# Supplementary Note: Substitutions in a 67-Residue Binder of Type-5 Uracil-DNA Glycosylase

## The covered surface

The binder covers a patch of type-5 uracil-DNA glycosylase, an enzyme that removes uracil from DNA. The patch combines a strand and the loop before it with parts of several helices and loops. Lysines are frequent in it, with greasy and aromatic side chains between them. All structures and binding outcomes here are computed estimates, and only experiments could confirm them.

Target sequence: MNIEKLNREIISCRKCTRLVEYRSSRSPRAGFAGETYWNKPITGYGSIGSRILIVGLAPAFDGGNRTGRIFTGDKSSDFLISSLYAAGLANMPTSERKDDGLKYIDTYITLALKCAPPDNKPEKEELNNCSGFFEKEIEQMENLKAILCLGKIAFDSTLKFFRAHQINTRGIKFIHGKYYNIGGVRLYCSYHPSPRNVNTGLLRKEEFISLLKKIRNFVG

Starting binder sequence: QSRMIYVLIYNNDDDDSEDEDERARLRRVDFSRLSPQAQEEIEESQRDPDYRRLFAAARARREAAQQ

Backbone model:
Amino acid sequence: MNIEKLNREIISCRKCTRLVEYRSSRSPRAGFAGETYWNKPITGYGSIGSRILIVGLAPAFDGGNRTGRIFTGDKSSDFLISSLYAAGLANMPTSERKDDGLKYIDTYITLALKCAPPDNKPEKEELNNCSGFFEKEIEQMENLKAILCLGKIAFDSTLKFFRAHQINTRGIKFIHGKYYNIGGVRLYCSYHPSPRNVNTGLLRKEEFISLLKKIRNFVG
Amino acid sequence: QSRMIYVLIYNNDDDDSEDEDERARLRRVDFSRLSPQAQEEIEESQRDPDYRRLFAAARARREAAQQ
Repeated sequence: MNIEKLNREIISCRKCTRLVEYRSSRSPRAGFAGETYWNKPITGYGSIGSRILIVGLAPAFDGGNRTGRIFTGDKSSDFLISSLYAAGLANMPTSERKDDGLKYIDTYITLALKCAPPDNKPEKEELNNCSGFFEKEIEQMENLKAILCLGKIAFDSTLKFFRAHQINTRGIKFIHGKYYNIGGVRLYCSYHPSPRNVNTGLLRKEEFISLLKKIRNFVG
Repeated sequence: QSRMIYVLIYNNDDDDSEDEDERARLRRVDFSRLSPQAQEEIEESQRDPDYRRLFAAARARREAAQQ
């Protein structure tokens, strides 16, 4: 399986009726009036030969669902991309639109759910429908050494991948900052960089950059 | 509406620590202002026996350090 064929399958997916209807259902936010939204599933971004995988939750309606690229055009993207840049994992500190020249370094970023869900709350069935794409992405990453999960949904989707590959996940719990050696890789946990988590101090920028630097150092 | 709680985190700055439990710390946050996803994650964790054990150990270390 090549990643380009998988991405075409992702973009054309219509399995989750609720998400298909939702992703094109709202008027653009006032600051985006007049823009043509992507309104389709969002693929991962970065080199499939990367040693680092970062897993997010889902596209935001006015973020990736608008711009057509993962972690592009919203506040969570601003936090993540500027942190990647500070850690040496991105070539520039911003992520505004598809053609802005952003490239990740030794890092592939994907989402547990490829379609924007209402209220950022996917249903279990939707995660199950989408899990095959996520599994095929990871299977293509022949050089993978480290996975960073942003939030428990991404973490649980990653554990489901390990169990589907006959790897025991007993005793592996989501705790912010903790890592585990499992399935030949290091699995790191972080709270998702949603604006509320950042603004409350649950997830702190300098600590997140430090985590990214330790992951980069681990993979060498 | 404010509801201050402690949550368990691991501090990766001490990667060479010989005791993994010592890397567990408590962080005080306003639960009411977290994302709904983080609220659910924390509530689920608080029901987990392993999480509760680590939390109690971290609290005991914090209290001992304050004497």

In the starting model, binder strand 1 (Leu8, Ile9, Tyr10) lies along target Ile175 to Lys178. Binder strand 2 and the loop after it meet target Asn197 to Glu207, largely through Arg27, Val29, Leu34 and Ser35. Binder helix 1 places Glu41 and Glu44 at target Lys152, and Asp48, in the next loop, pairs with target Lys173. Each trial below is compared with the running best, which at first is this starting design.

## Strand 1 and the two helices

Trial 1 combines methionine 4 to leucine with serine 45 to asparagine. The variant is predicted to bind more tightly and becomes the running best. Residue 4, in strand 1, has no steady target contact before or after. In helix 1, Ser45 only grazes target Phe174, whereas the Asn45 side chain hydrogen-bonds to that residue's backbone. Asparagine's larger polar group may explain the new bond, but the two substitutions are not separated. Elsewhere, Tyr51 now packs on target Ile175 and Arg33 on target Thr200.

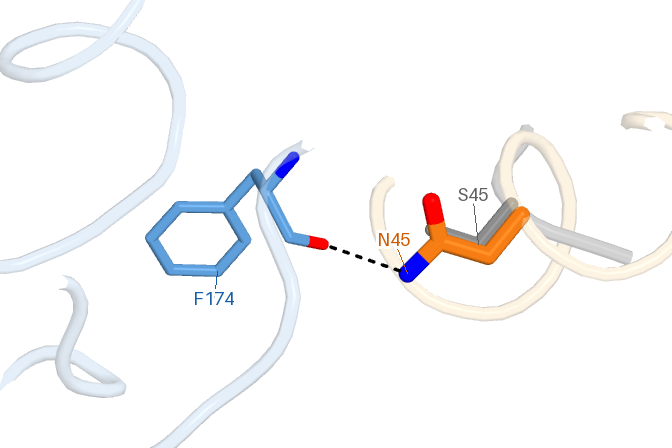
Serine 45 to asparagine, with the old side chain in gray, the new one in orange and target Phe174 in blue. Throughout, dashed lines are the polar contacts of just the one model drawn; the text follows the consensus of the predictions, so the two can differ.

Trial 2 changes valine 7 to threonine, glutamate 40 to phenylalanine and tyrosine 51 to valine. This variant is predicted to bind far more weakly, so the running best stays. Before the change, Val7 lightly touches target Tyr191 and Leu202, Glu40 lies near target Lys121, and Tyr51 in helix 2 packs on target Ile175. The model finds no reliable placement for the variant. Valine offers less surface than tyrosine against Ile175, which may contribute.

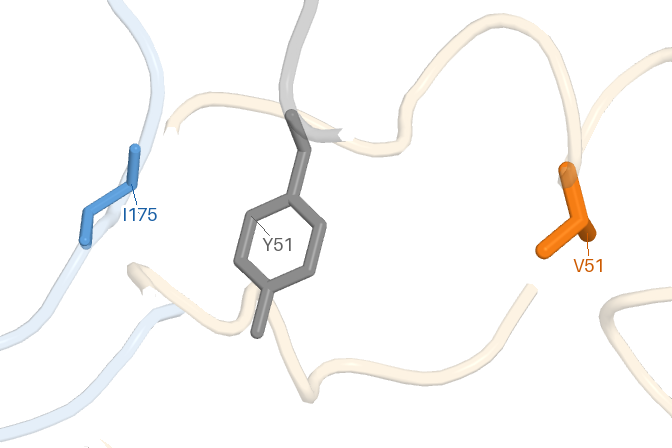
Tyrosine 51 to valine, laid onto the earlier design's pose, with target Ile175.

Trial 3 pairs asparagine 11 to aspartate with arginine 62 to methionine. Predicted binding is about equal, and the running best is kept. Position 11 follows strand 1 and position 62 is in helix 2; neither has a steady target contact in either version, which fits the small effect.

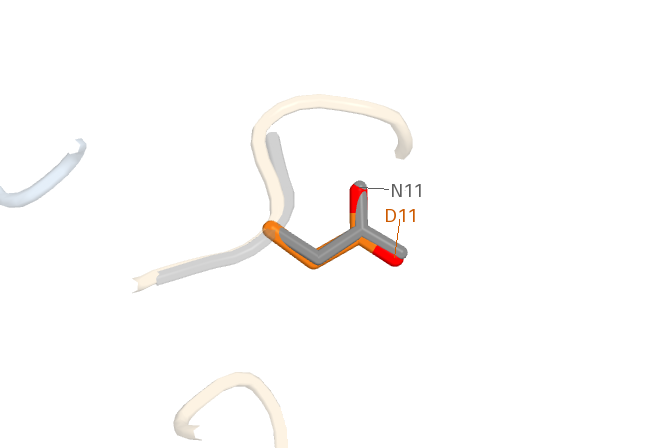
Asparagine 11 to aspartate, with no target residue close enough to draw.

Trial 4 joins glutamine 46 to phenylalanine with aspartate 50 to glutamate. The variant is expected to bind about as well as the running best, which is not replaced. Residue 46 has no steady contact in either form. Asp50 only brushes target Lys173, and Glu50 loses even that, so little contact is at stake.

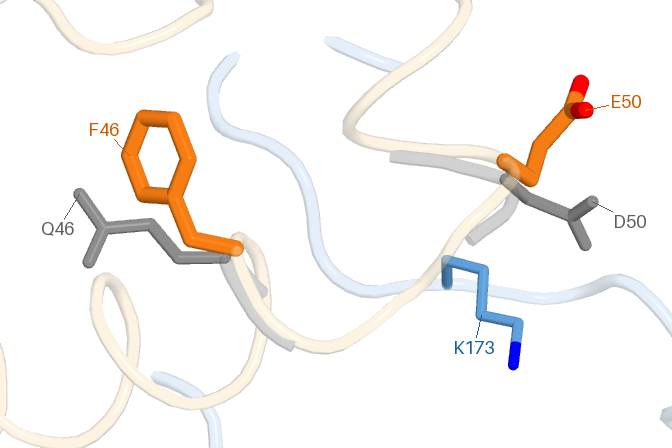
Aspartate 50 to glutamate and glutamine 46 to phenylalanine, with target Lys173.

## The loop after strand 1, and strand 2

Trial 5 brings isoleucine 9 to valine, asparagine 12 to serine and asparagine 45 to glutamine. It is predicted to bind more weakly and is not carried forward. Val9 still packs on target His176. Ser12 keeps its backbone hydrogen bond to target Lys214 but loses the side-chain bond to the backbone of target Gly177 and the packing on Lys214. Gln45 keeps the Phe174 bond and adds one to target Tyr191, while Asp13 loses its backbone bond to Lys214. These mixed changes do not single out a cause.

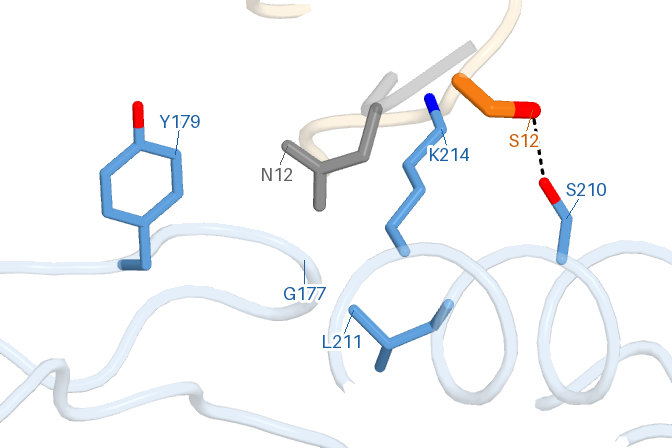
Asparagine 12 to serine, with target Gly177, Tyr179, Ser210, Leu211 and Lys214.

Trial 6 tests arginine 27 to tyrosine, asparagine 45 to histidine and aspartate 50 to asparagine. Its predicted binding is far weaker, and the running best stands. In strand 2, Arg27 forms a salt bridge with target Glu207, hydrogen-bonds to the backbone of target Leu202 and packs on target Arg204 despite the like charge. No trustworthy pose emerges for the variant. Tyrosine has no positive charge to offer Glu207, one likely part of the loss.

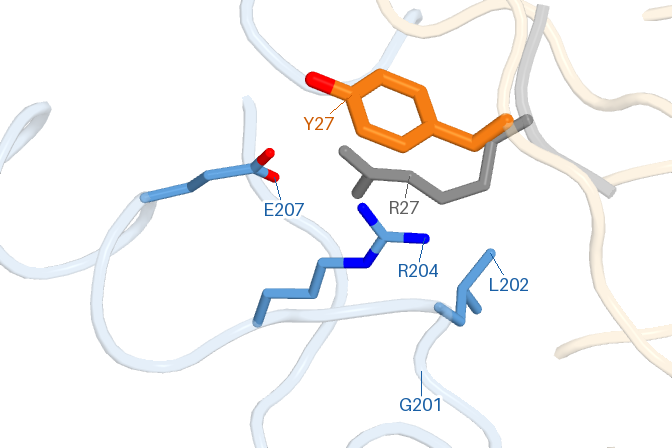
Arginine 27 to tyrosine, laid onto the earlier design's pose, with target Gly201, Leu202, Arg204 and Glu207.

## Helix 1 and the turn toward helix 2

Trial 7 contains valine 7 to leucine, glutamate 44 to glutamine and asparagine 45 to leucine. The variant is predicted to bind far more weakly, leaving the running best in place. Glu44 had packed on and paired with target Lys152, and Asn45 had bonded to the backbone of Phe174. The variant's pose is too uncertain to show replacements. Leucine's side chain cannot form that hydrogen bond, a plausible contribution among three changes.

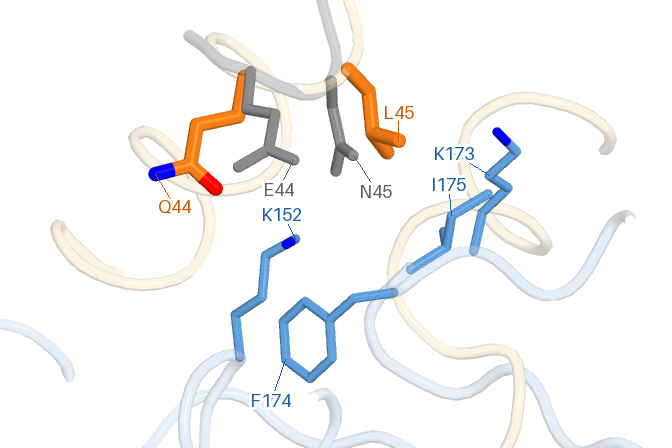
Asparagine 45 to leucine and glutamate 44 to glutamine, laid onto the earlier design's pose, with target Lys152, Lys173, Phe174 and Ile175.

Trial 8 has aspartate 48 to glutamate and aspartate 50 to proline. Far weaker binding is predicted, and the running best is retained. Asp48 packs on target Lys173 and forms a salt bridge with it; Asp50 brushes the same lysine. The variant has no dependable docked position. Glu48 keeps the negative charge, but Pro50 does not, which may matter beside a lysine.

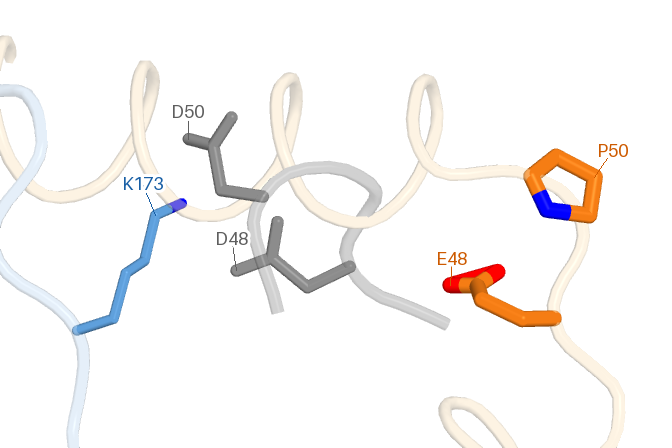
Aspartate 48 to glutamate and aspartate 50 to proline, laid onto the earlier design's pose, with target Lys173.

## Strand 1 against helix 1

Trial 9 sets valine 7 to tyrosine beside glutamine 37 to alanine. It is predicted to bind far more weakly, so the running best does not change. Tyr7 gains packing on target Tyr191 and Leu202 and a hydrogen bond to the Leu202 backbone. Ala37 loses the bond Gln37 made to the backbone of target Asn120. The whole pose shifts, and both Arg27's bond to the Leu202 backbone and Val29's packing there disappear. The bulkier tyrosine may be crowding these neighbours.

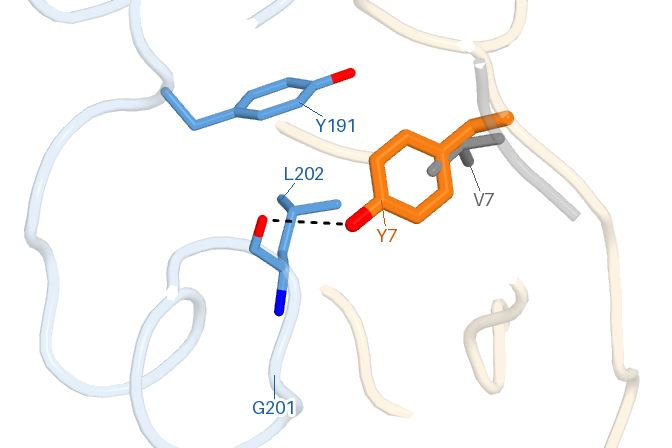
Valine 7 to tyrosine, with target Tyr191, Gly201 and Leu202.

Trial 10 includes arginine 25 to serine, glutamate 41 to arginine and aspartate 48 to glutamate. The prediction is far weaker binding, and the variant is dropped. Arg25 has no steady contact. Glu41 packs on target Lys152 and hydrogen-bonds to its backbone, while Asp48 pairs with Lys173. The variant cannot be placed with confidence. Arginine at position 41 would put like charge near Lys152, a probable handicap.

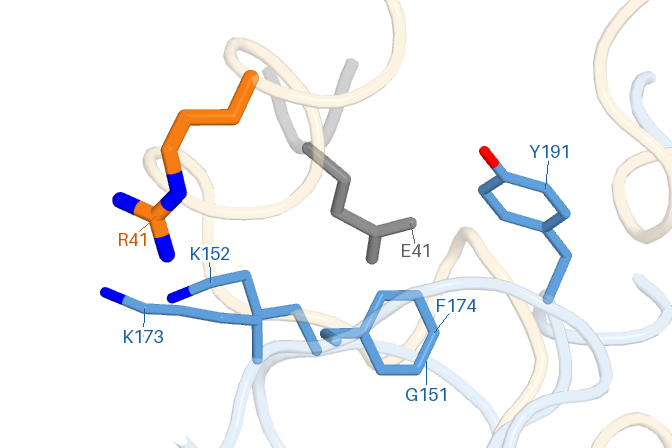
Glutamate 41 to arginine, laid onto the earlier design's pose, with target Gly151, Lys152, Lys173, Phe174 and Tyr191.

Trial 11 makes asparagine 12 to glutamine, aspartate 13 to glutamate and aspartate 48 to tyrosine. This combination is predicted to bind far more weakly; the running best remains. It touches Asn12's contacts with Gly177 and Lys214, Asp13's backbone bond to Lys214 and Asp48's salt bridge with Lys173. No new contacts can be read, because the modelled pose is unreliable. Tyrosine carries no charge to pair with Lys173, which may be part of the cost.

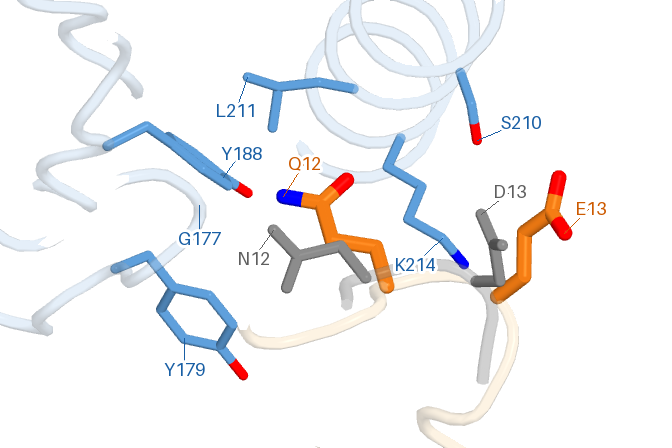
Asparagine 12 to glutamine and aspartate 13 to glutamate, laid onto the earlier design's pose, with target Gly177, Tyr179, Tyr188, Ser210, Leu211 and Lys214.

## The Leu34 loop and the start of helix 1

Trial 12 couples leucine 34 to methionine with alanine 38 to tyrosine. The variant is predicted to bind more weakly and is set aside. Met34 keeps Leu34's packing on target Thr200 and Leu202. Tyr38 packs on target Tyr191, Asn197 and Leu202 and hydrogen-bonds to Asn197, where Ala38 made only light contact. Yet Ser35 loses both its bonds to Asn197, perhaps because the much larger tyrosine displaces it.

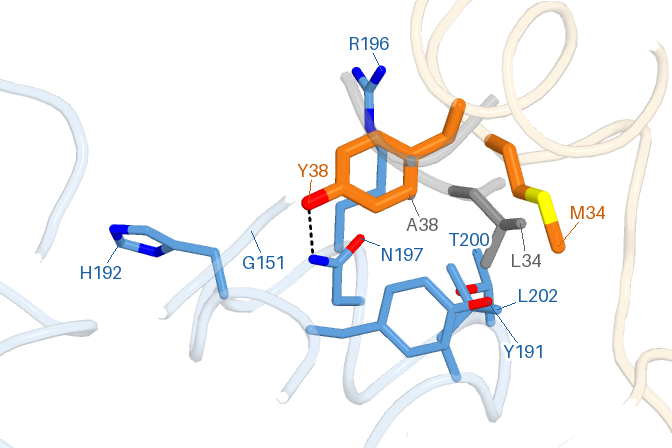
Alanine 38 to tyrosine and leucine 34 to methionine, with target Gly151, Tyr191, His192, Arg196, Asn197, Thr200 and Leu202.

Trial 13 applies glutamine 37 to alanine and glutamate 44 to arginine. Predicted binding is far weaker, and the running best is unchanged. Gln37's bond to the Asn120 backbone and Glu44's salt bridge with Lys152 are the contacts at risk; the variant itself has no settled pose. Arg44 would face Lys152 with like charge, a likely penalty, though alanine's share is unknown.

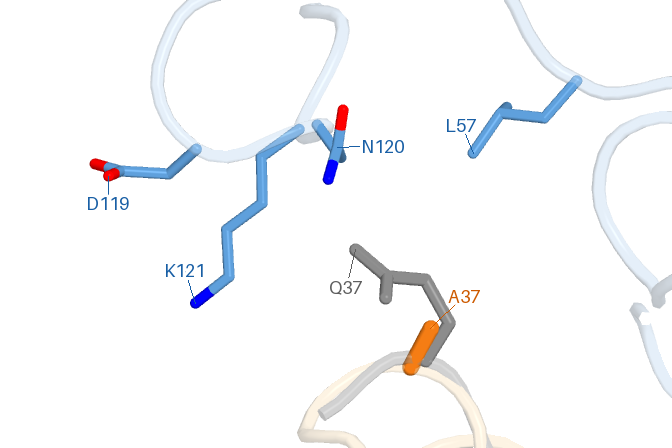
Glutamine 37 to alanine, laid onto the earlier design's pose, with target Leu57, Asp119, Asn120 and Lys121.

## Strand 1 and its neighbours

Trial 14 unites tyrosine 6 to glutamate, asparagine 11 to aspartate and arginine 62 to methionine. It is predicted to bind more tightly and becomes the running best. None of the three positions has a steady target contact, before or after. Because the changes at 11 and 62 made little difference by themselves in trial 3, the gain seems to depend on Glu6. The contacts do not show how: Asn12 now packs on target Leu211 and Asp50 on Lys173, while Asn12's backbone bond to Lys214 is lost.

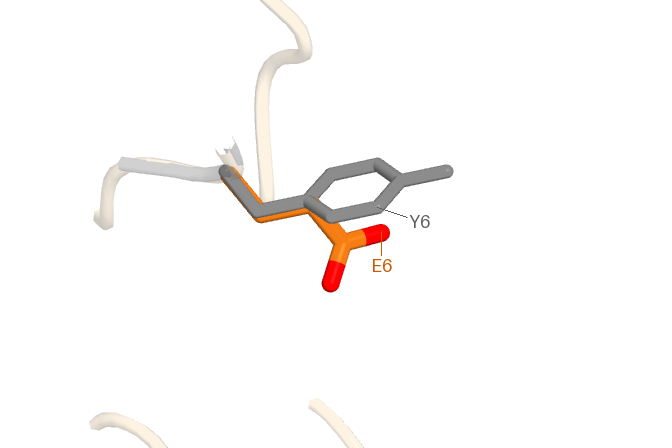
Tyrosine 6 to glutamate, with no target residue close enough to draw.

Trial 15 introduces tyrosine 10 to phenylalanine, aspartate 15 to phenylalanine and glutamate 44 to tyrosine. The variant is predicted to bind more weakly, so the trial 14 design is kept. Phe10 preserves the packing on Ile175, Gly177 and Lys178 and the backbone pairing with His176. Tyr44 still packs on Lys152 but has no salt bridge. Asp15's light touch on Lys214 vanishes, as does the packing of Asn12 and Asp50. Losing a negative charge near Lys214 may contribute.

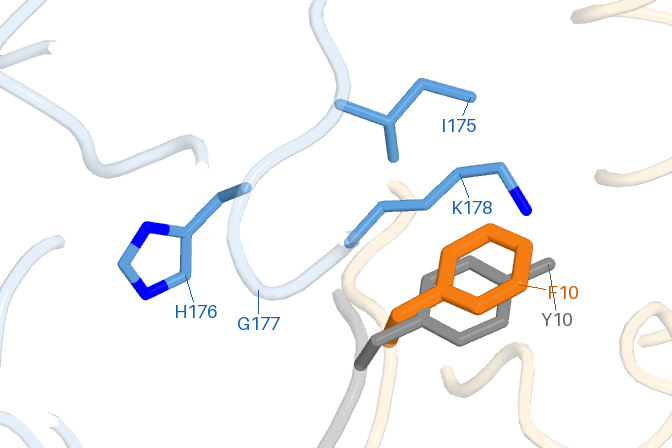
Tyrosine 10 to phenylalanine, with target Ile175, His176, Gly177 and Lys178.

Trial 16 carries asparagine 12 to serine and glutamate 44 to phenylalanine. Predicted binding is about the same, and the running best stays. Ser12 still packs on Leu211 but gives up the bond to the Gly177 backbone and the packing on Lys214. Phe44 loses the salt bridge yet packs on Lys152, and its large surface may offset part of that loss.

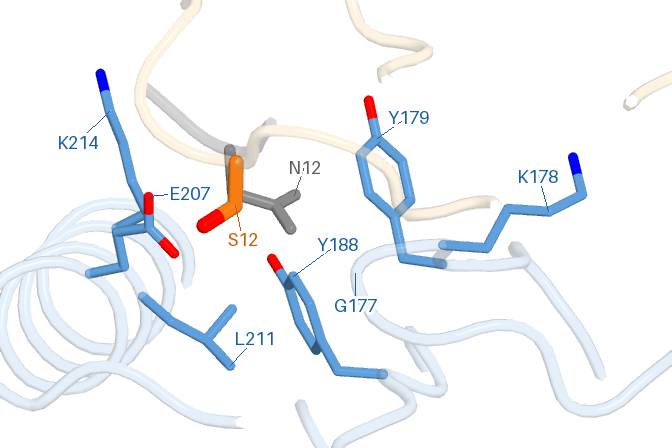
Asparagine 12 to serine, with target Gly177, Lys178, Tyr179, Tyr188, Glu207, Leu211 and Lys214.

Trial 17 comprises isoleucine 9 to methionine and asparagine 45 to arginine. The variant is predicted to bind far more weakly and is not adopted. Ile9 packs on His176, and Asn45 bonds to the Phe174 backbone; the variant yields no credible pose. Arginine is much larger than asparagine and may not fit beside Phe174, but Met9 could also be responsible.

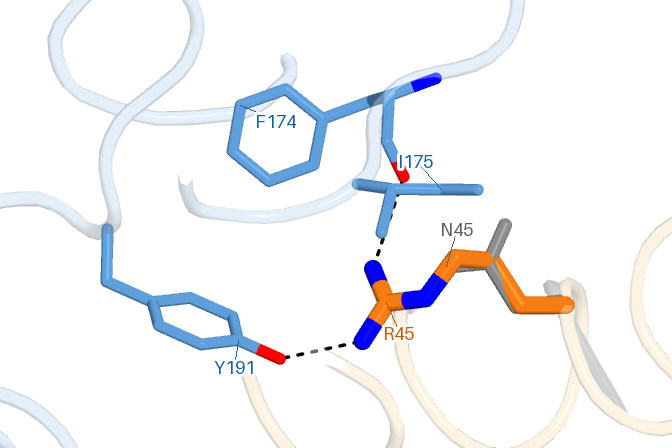
Asparagine 45 to arginine, with target Phe174, Ile175 and Tyr191.

## The overall best design

The trial 14 design is the overall best and is predicted to bind far more tightly than the start. It carries Leu4, Glu6, Asp11, Asn45 and Met62.

Final binder sequence: QSRLIEVLIYDNDDDDSEDEDERARLRRVDFSRLSPQAQEEIEENQRDPDYRRLFAAARARMEAAQQ

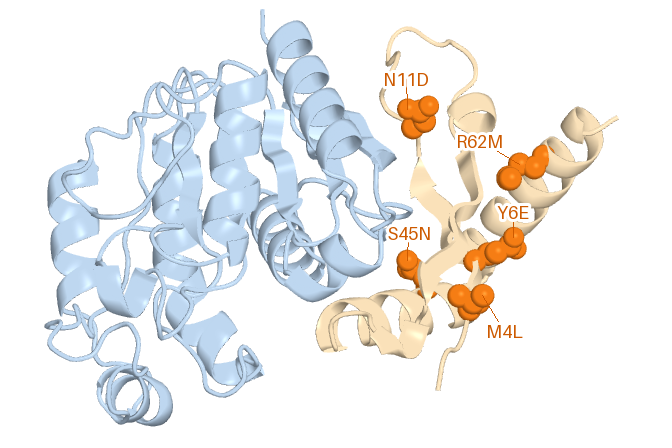
The whole final complex, with the target in pale blue, the binder in pale orange and the side chains that differ from the start as orange spheres.

## What this target wants from a binder

The predictions favor acidic side chains facing the target's lysines. Aspartate at 48 suits Lys173: glutamate and tyrosine there appear only in far weaker variants, though always with other changes. Position 50 seems to accept aspartate or glutamate. Glu41 and Glu44 serve Lys152; arginine at either is best avoided, while phenylalanine at 44 looks tolerable.

Along Ile175 to Lys178, the models favor greasy or aromatic residues at 8, 9, 10 and 51. Position 45 appears to want asparagine for the Phe174 backbone, since histidine, leucine and arginine all coincide with large losses. Arg27 answers Glu207, and Gln37 reaches Asn120; both look worth keeping. Small residues at 7 and 38 seem safer than tyrosine, whose added contacts came with losses nearby. Position 12 is more forgiving, as serine had mixed results. Finally, Glu6 suggests that a residue without target contact can still matter, for reasons the models leave open.